Nanobody mutations against a DUF3764 domain-containing protein

The site on this DUF3764 domain-containing protein from Alphaproteobacteria is mostly helical and mixes glutamates with nonpolar side chains. A binder has to cover the greasy surface without stripping water from carboxylates and leaving them unpaired. All structures and binding effects here are computed, not measured, and may be mistaken.

Target sequence: MIATFSFKISNSFDEWAAFYDNDISEKKDLLESLSIKPMFRASNVDAPDEVIICWETPNREIIEEFMAQNEANIAQSGHIIESTTLKFFQHS

Starting nanobody (VHH): QVQLVESGGGLVQAGGSLRLACIASGRTSSIFATAWFRQAPGKEREFVAAITRVLGFTYYGESVKGRFTISRDNAKNTVYLQMNRLKPEDTAVYFCAAAVRFTFGAHLEERYDFWGQGTQVTVSS

Folding the sequences together gives this model.
Amino acid sequence: MIATFSFKISNSFDEWAAFYDNDISEKKDLLESLSIKPMFRASNVDAPDEVIICWETPNREIIEEFMAQNEANIAQSGHIIESTTLKFFQHS
Amino acid sequence: QVQLVESGGGLVQAGGSLRLACIASGRTSSIFATAWFRQAPGKEREFVAAITRVLGFTYYGESVKGRFTISRDNAKNTVYLQMNRLKPEDTAVYFCAAAVRFTFGAHLEERYDFWGQGTQVTVSS
């Protein structure tokens, strides 16, 4: 199952991405234990303060609970919490 | 539809312990997180603790960290609040609440969709 998060950032993409990449690296073992696989991060070419991240997850509950647990780190990254849209996609 | 019933409230001496239970019924598999809030007379409702249903991540209000422990038994659809080293300041009506969708801000009462009727906890000095 694919989860996408779309959100606005209050800093630059490079600053946000540096925080994101470090956080993913520090949580590598936890993500593996939950079978969560980070796939990519990108900025919107027409709205550079908009970011999308894409993760593979076993189900929606695991990714939802992980993201709720990670809220404090997310708030420090420049991610504007209130702007977050979470969507789930199935592989055909 | 989720229904919540609290139990375990009562009168206890300062320094004592009490265990609250929140029993959920209805569409309990739709629950994302369960929380305890409390309200003392003349005060605003205060976040106490929360736990997520599937992975069991926990959150605590600053005033209760290290003294209270939230836990769950999914087989019984029950969430517990173990309250140790109770103080007179812990005197309040304790409410169980359930969120049925993902949300940030586990400490914010507006994130919770279903509420119990509350149980009184009184801590005497």

Residues are numbered sequentially along each chain, not by an antibody scheme. At the start, the binder's CDR2 gathers around target E65, and F32 of CDR1 lies against the same helix. In CDR3, F102 and F104 cover a largely nonpolar patch. Each step mutates the parent sequence, meaning the best design so far, and is compared with it.

Step 1. G56L + F104L is predicted to be strongly deleterious. In the parent, binder G56 only grazes target E65, while F104 rests on target A68, E71, I74, I81 and T84. The variant cannot be placed reliably on the target. Leucine may cover too little of that patch, or a side chain at 56 may disturb the CDR2 turn.

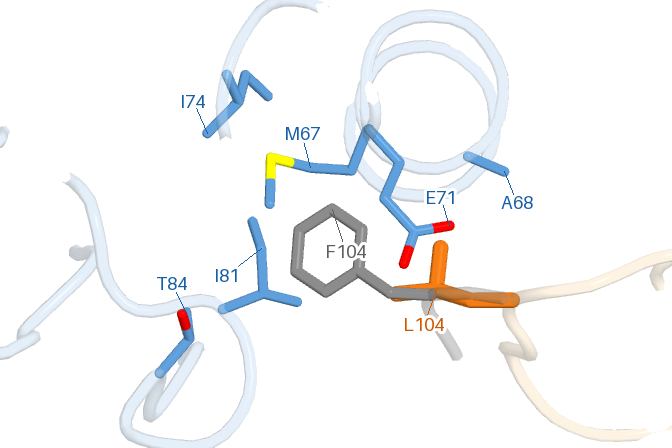
F104L near target M67, E71, I74 and I81, with the old side chain in gray, the new one in orange and target residues in blue. Each close-up shows one of several predicted models, with close polar atoms joined by dashes; some don't hold up in repeat predictions, and the text doesn't count them.

Step 2. F104N + G105H ranks far worse. No dependable binding mode emerges. Asparagine offers a small polar amide to target I74 and I81, a likely mismatch. Histidine adds bulk where the binder's backbone hydrogen-bonds to target E71, and the two effects cannot be separated.

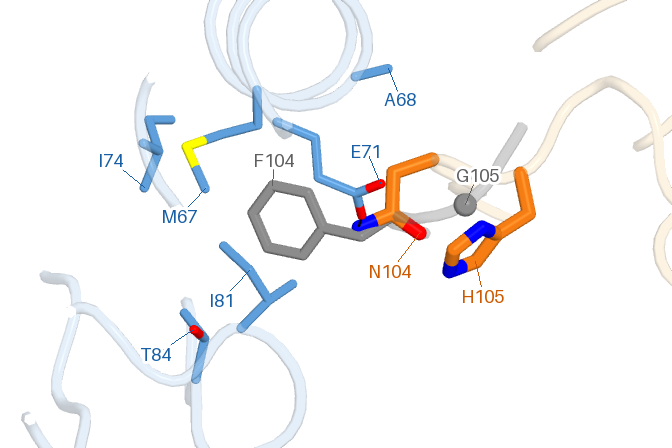
F104N + G105H beside target E71, I74, I81 and T84.

Step 3. F32L + L55F gives a large predicted loss. Binder F32 normally lies across target E64, E65 and A68, and L55 fits against target L34, I62 and E65. The variant's position is too uncertain to yield contacts. Both residues stay hydrophobic, so shape may matter at one or both sites.

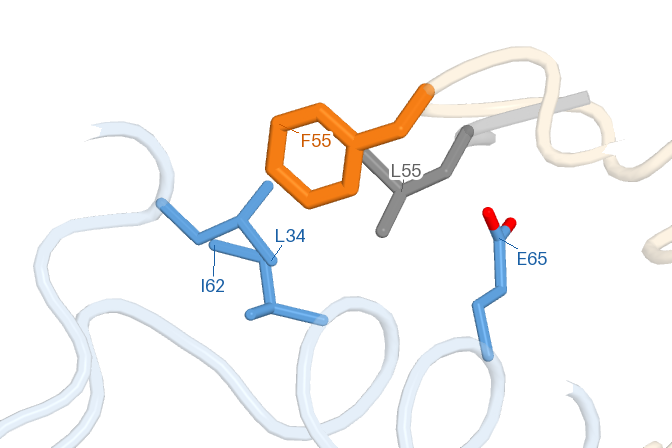
L55F among target L34, I62 and E65.

Step 4. L55I + F104W is predicted to be beneficial. Binder I55 keeps leucine's contacts, including the backbone hydrogen bond to target E65. W104 still covers target E71, I74, I81 and T84, and now meets M67 in place of A68. The broader indole plausibly fills this patch better, although neither mutation is tested alone. Both enter the parent sequence.

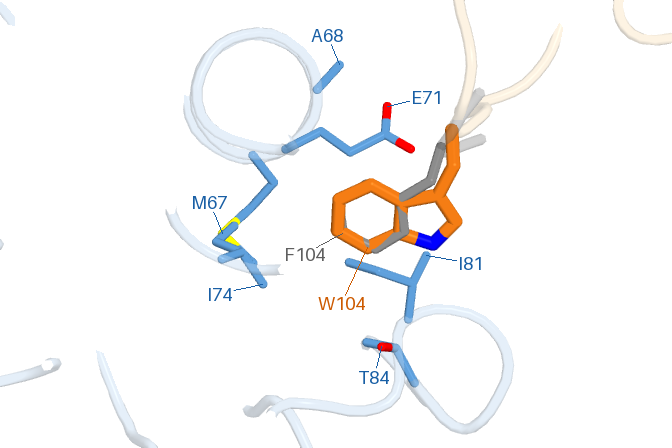
F104W with target M67, A68, E71, I74, I81 and T84.

Step 5. F102W + W104H is much inferior by the score. The parent's F102 sits on target E64, M67 and A68, next to the patch held by W104. The variant has no trustworthy placement. Tryptophan could be too large at 102, and histidine too small and polar at 104.

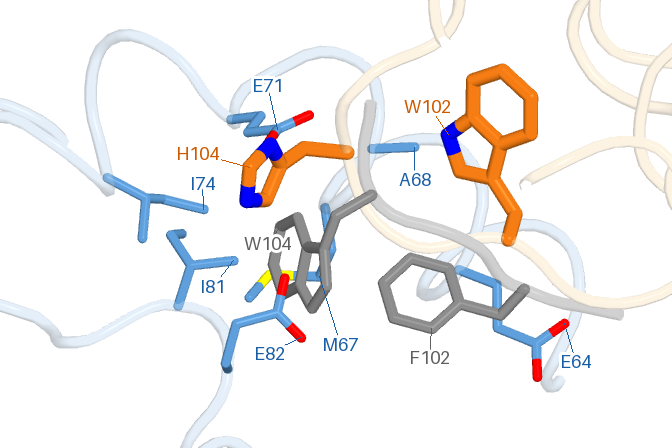
W104H + F102W laid onto the parent's pose, near target E64, M67, I74 and I81.

Step 6. I55H + T103Y ranks worse. Binder H55 retains target I62 and E65 but loses L34, and Y103 makes no lasting contact where threonine brushed target A68. CDR2 contacts rearrange: F57 picks up target L34 and F66, and the T58 backbone bonds to target Q69. Meanwhile, binder R53 loses its backbone bond to E65, V54 its packing there, and Y59 its bond to the Q69 backbone. A polar ring may suit the aliphatic L34 and I62 surface poorly.

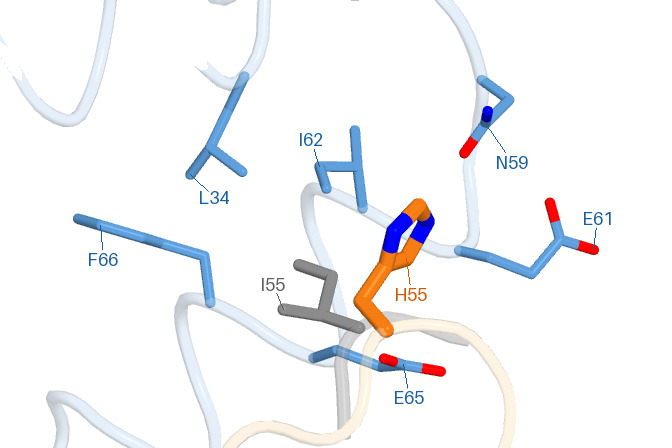
I55H near target L34, I62, E65 and F66.

Step 7. V54N + G56V is expected to reduce affinity sharply. In the parent, binder V54 leans on target E61 and E65 and bonds to E65 through its backbone. The variant's contacts are unresolved. Asparagine removes nonpolar surface, and valine restricts backbone angles that glycine can reach, so either could upset the loop.

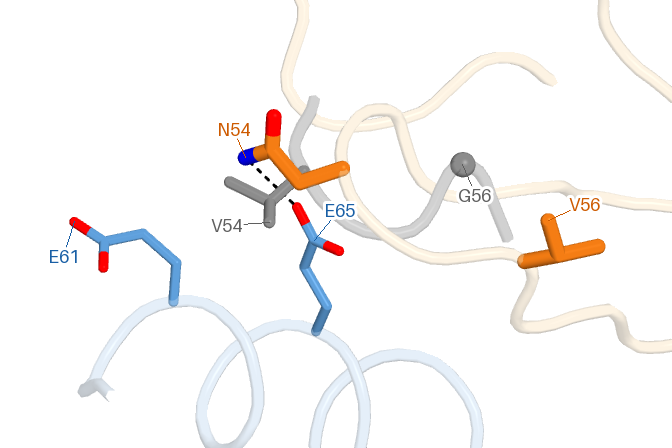
V54N + G56V beside target E61 and E65.

Step 8. I55L + G105Q is predicted to be neutral. Binder L55 keeps target L34 and E65 but not I62, and Q105 preserves the backbone bond to target E71. Binder R53 gains a salt bridge to target E61, and W104 a hydrogen bond to the target I81 backbone, with no net advantage. Position 105 can evidently accept a side chain, perhaps because its contact uses the main chain. The parent stays unchanged.

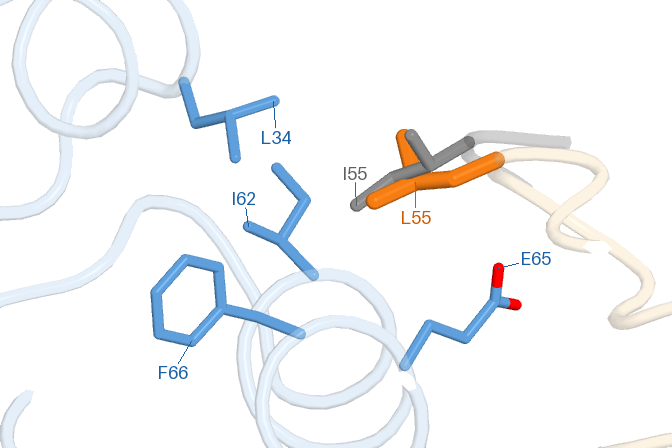
I55L with target L34, I62, E65 and F66.

Step 9. F32S + G56Y ranks far below the parent. The model finds no convincing complex. Serine cannot span target E64, E65 and A68 as the binder's phenyl ring does, and tyrosine puts a large group at the CDR2 glycine. Either could account for the result.

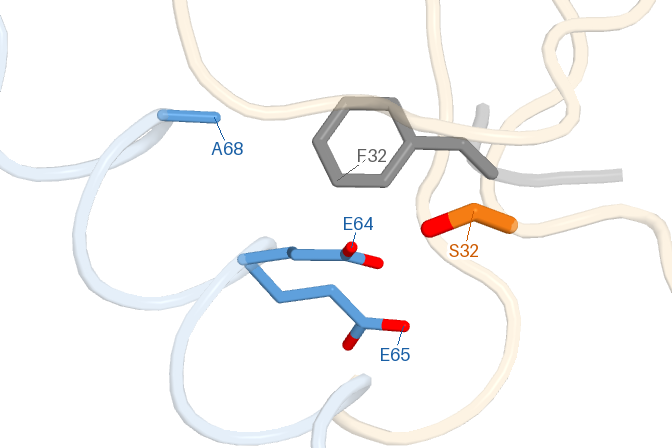
F32S facing target E64, E65 and A68.

Step 10. T52I + G56A is predicted to be highly deleterious. Binder T52 both touches and hydrogen-bonds to target E65, and isoleucine has no hydroxyl to offer that carboxylate. The variant's placement is unreliable, so this explanation is an inference. Even the small methyl group added at 56 may contribute.

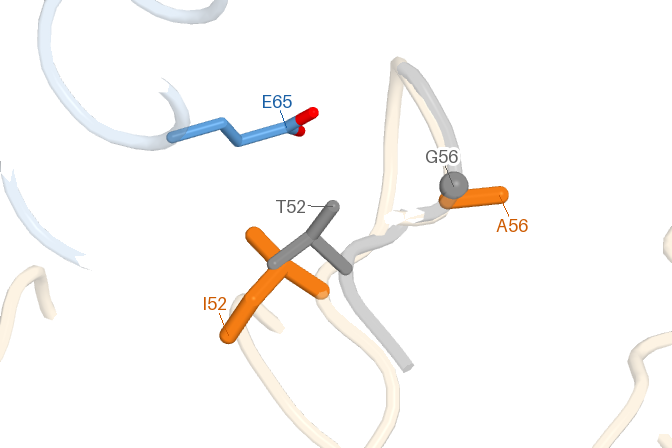
T52I + G56A next to target E65.

Step 11. F32Y + T52I brings a large predicted loss. Again no credible complex forms in the model. This time G56 is intact, which adds to the suspicion that the hydroxyl at binder position 52 matters. However, tyrosine's own hydroxyl near target E64 and E65 could also be unwelcome.

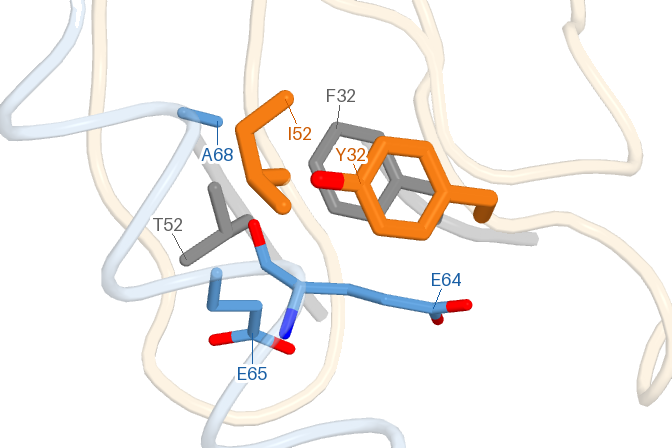
F32Y + T52I with target E64, E65 and A68.

Step 12. V100T + R101K is superior by the score. Neither binder position touches the target consistently, before or after, and the only addition is W104 packing against target A68. The contacts do little to explain the gain, though an indirect effect on CDR3 shape is possible. Both mutations are carried forward.

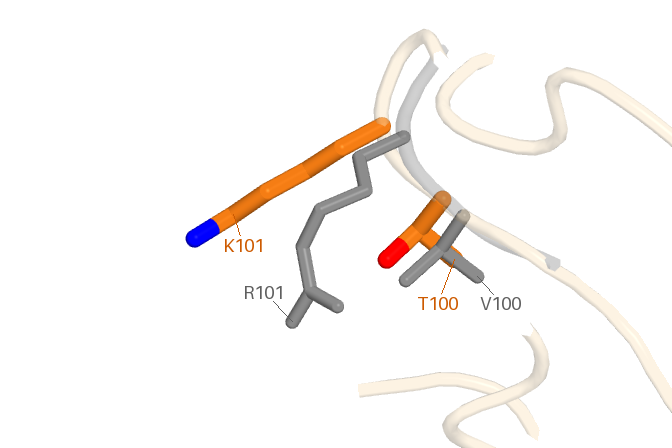
V100T + R101K, with no target residue close enough to draw.

Step 13. T52L + V54I ranks much worse. Binder L52 still presses against target E65 but no longer hydrogen-bonds to it. I54 keeps its backbone bond and packs against both target E61 and E65, and Y59 gains a bond to the target A68 backbone. Binder I55 loses target L34, and W104 loses A68. Covering a carboxylate while removing one of its partners is a likely cost, though I54 may share responsibility.

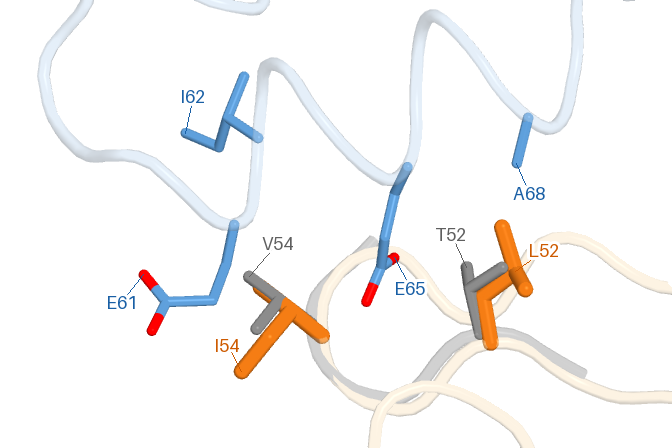
V54I + T52L near target E61, I62, E65 and A68.

Step 14. F102L + G105A is expected to reduce affinity greatly. The parent's F102 contacts with target E64, M67 and A68, and the G105 bond to target E71, give way to an uncertain placement. Since glutamine is tolerated at 105 in step 8, loss of the flat ring at 102 seems the likelier cause.

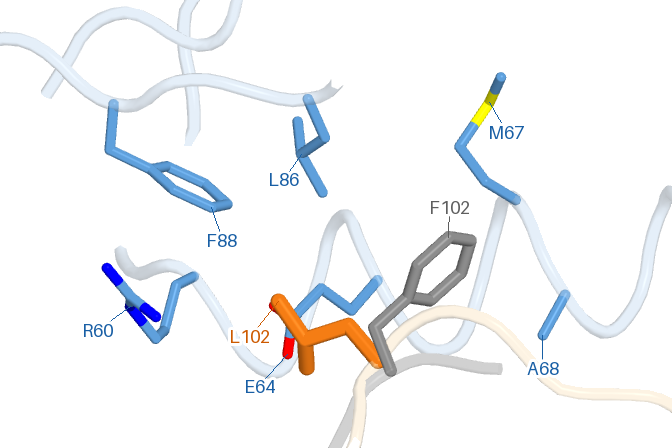
F102L laid onto the parent's pose, near target E64, M67, A68 and L86.

Step 15. T52A + F102K is far inferior by the score. No reliable arrangement is found. Alanine removes the binder's hydroxyl from target E65, and lysine brings a charge to the nonpolar target M67 and A68. Any attraction to nearby target E64 apparently fails to compensate.

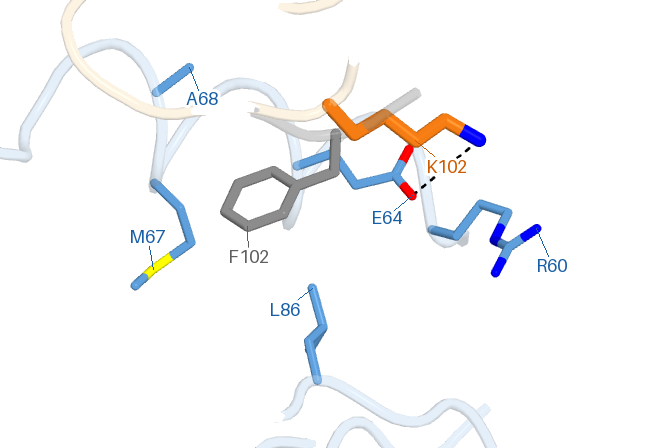
F102K near target R60, E64, M67 and A68.

Step 16. T52S + A106I is expected to enhance affinity. Binder S52 keeps both the hydrogen bond and the packing with target E65, suggesting that threonine's methyl group is dispensable. I106 just reaches target E71, where alanine had no lasting contact, and W104 loses target A68. These small shifts do not show which mutation produces the gain. Both are kept.

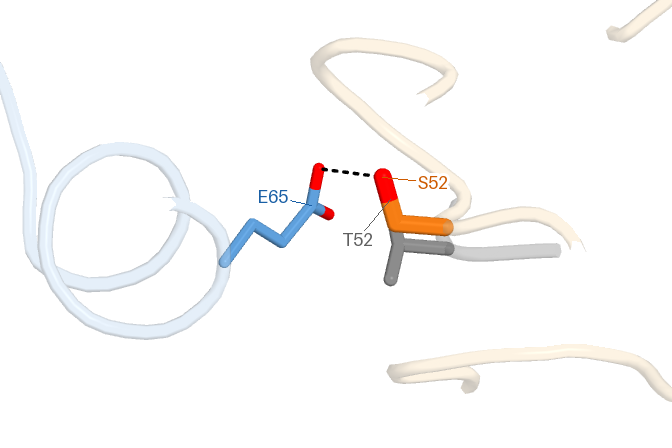
T52S beside target E65.

The best design carries T52S + L55I + V100T + R101K + F104W + A106I. It ranks far better than the start, and its interface is predicted with confidence.

Final sequence: QVQLVESGGGLVQAGGSLRLACIASGRTSSIFATAWFRQAPGKEREFVAAISRVIGFTYYGESVKGRFTISRDNAKNTVYLQMNRLKPEDTAVYFCAAATKFTWGIHLEERYDFWGQGTQVTVSS

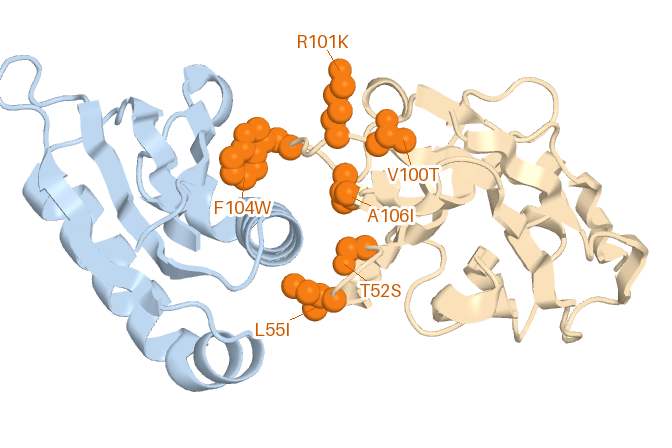
The whole final complex, with the target in pale blue, the binder in pale orange and side chains that differ from the start as orange spheres.

The predictions favor a binder that surrounds target E65 with hydrogen-bond donors: a small hydroxyl side chain at 52 and the backbone of 53 to 55. Beside them, they favor an aliphatic residue at binder 55 against target L34 and I62, with V54 and G56 retained. Binder F57 and Y59 rest on target Q69 in the best design but are never varied.

They also favor aromatic cover: binder F32 over target E64, E65 and A68, F102 over E64, M67 and A68, and W104 over M67, E71, I74, I81 and T84. The indole's position also allows a hydrogen bond from W104 to the target I81 backbone, while the backbone at binder 105 engages target E71.

The changes to avoid, by these predictions, are a nonpolar residue at 52, a ring at 55, any of the tested replacements for F32, V54 by asparagine, G56 or F102, and a smaller or polar side chain at 104. Every mutation is made as one of a pair, so these preferences remain inferences, firmest where several pairings agree.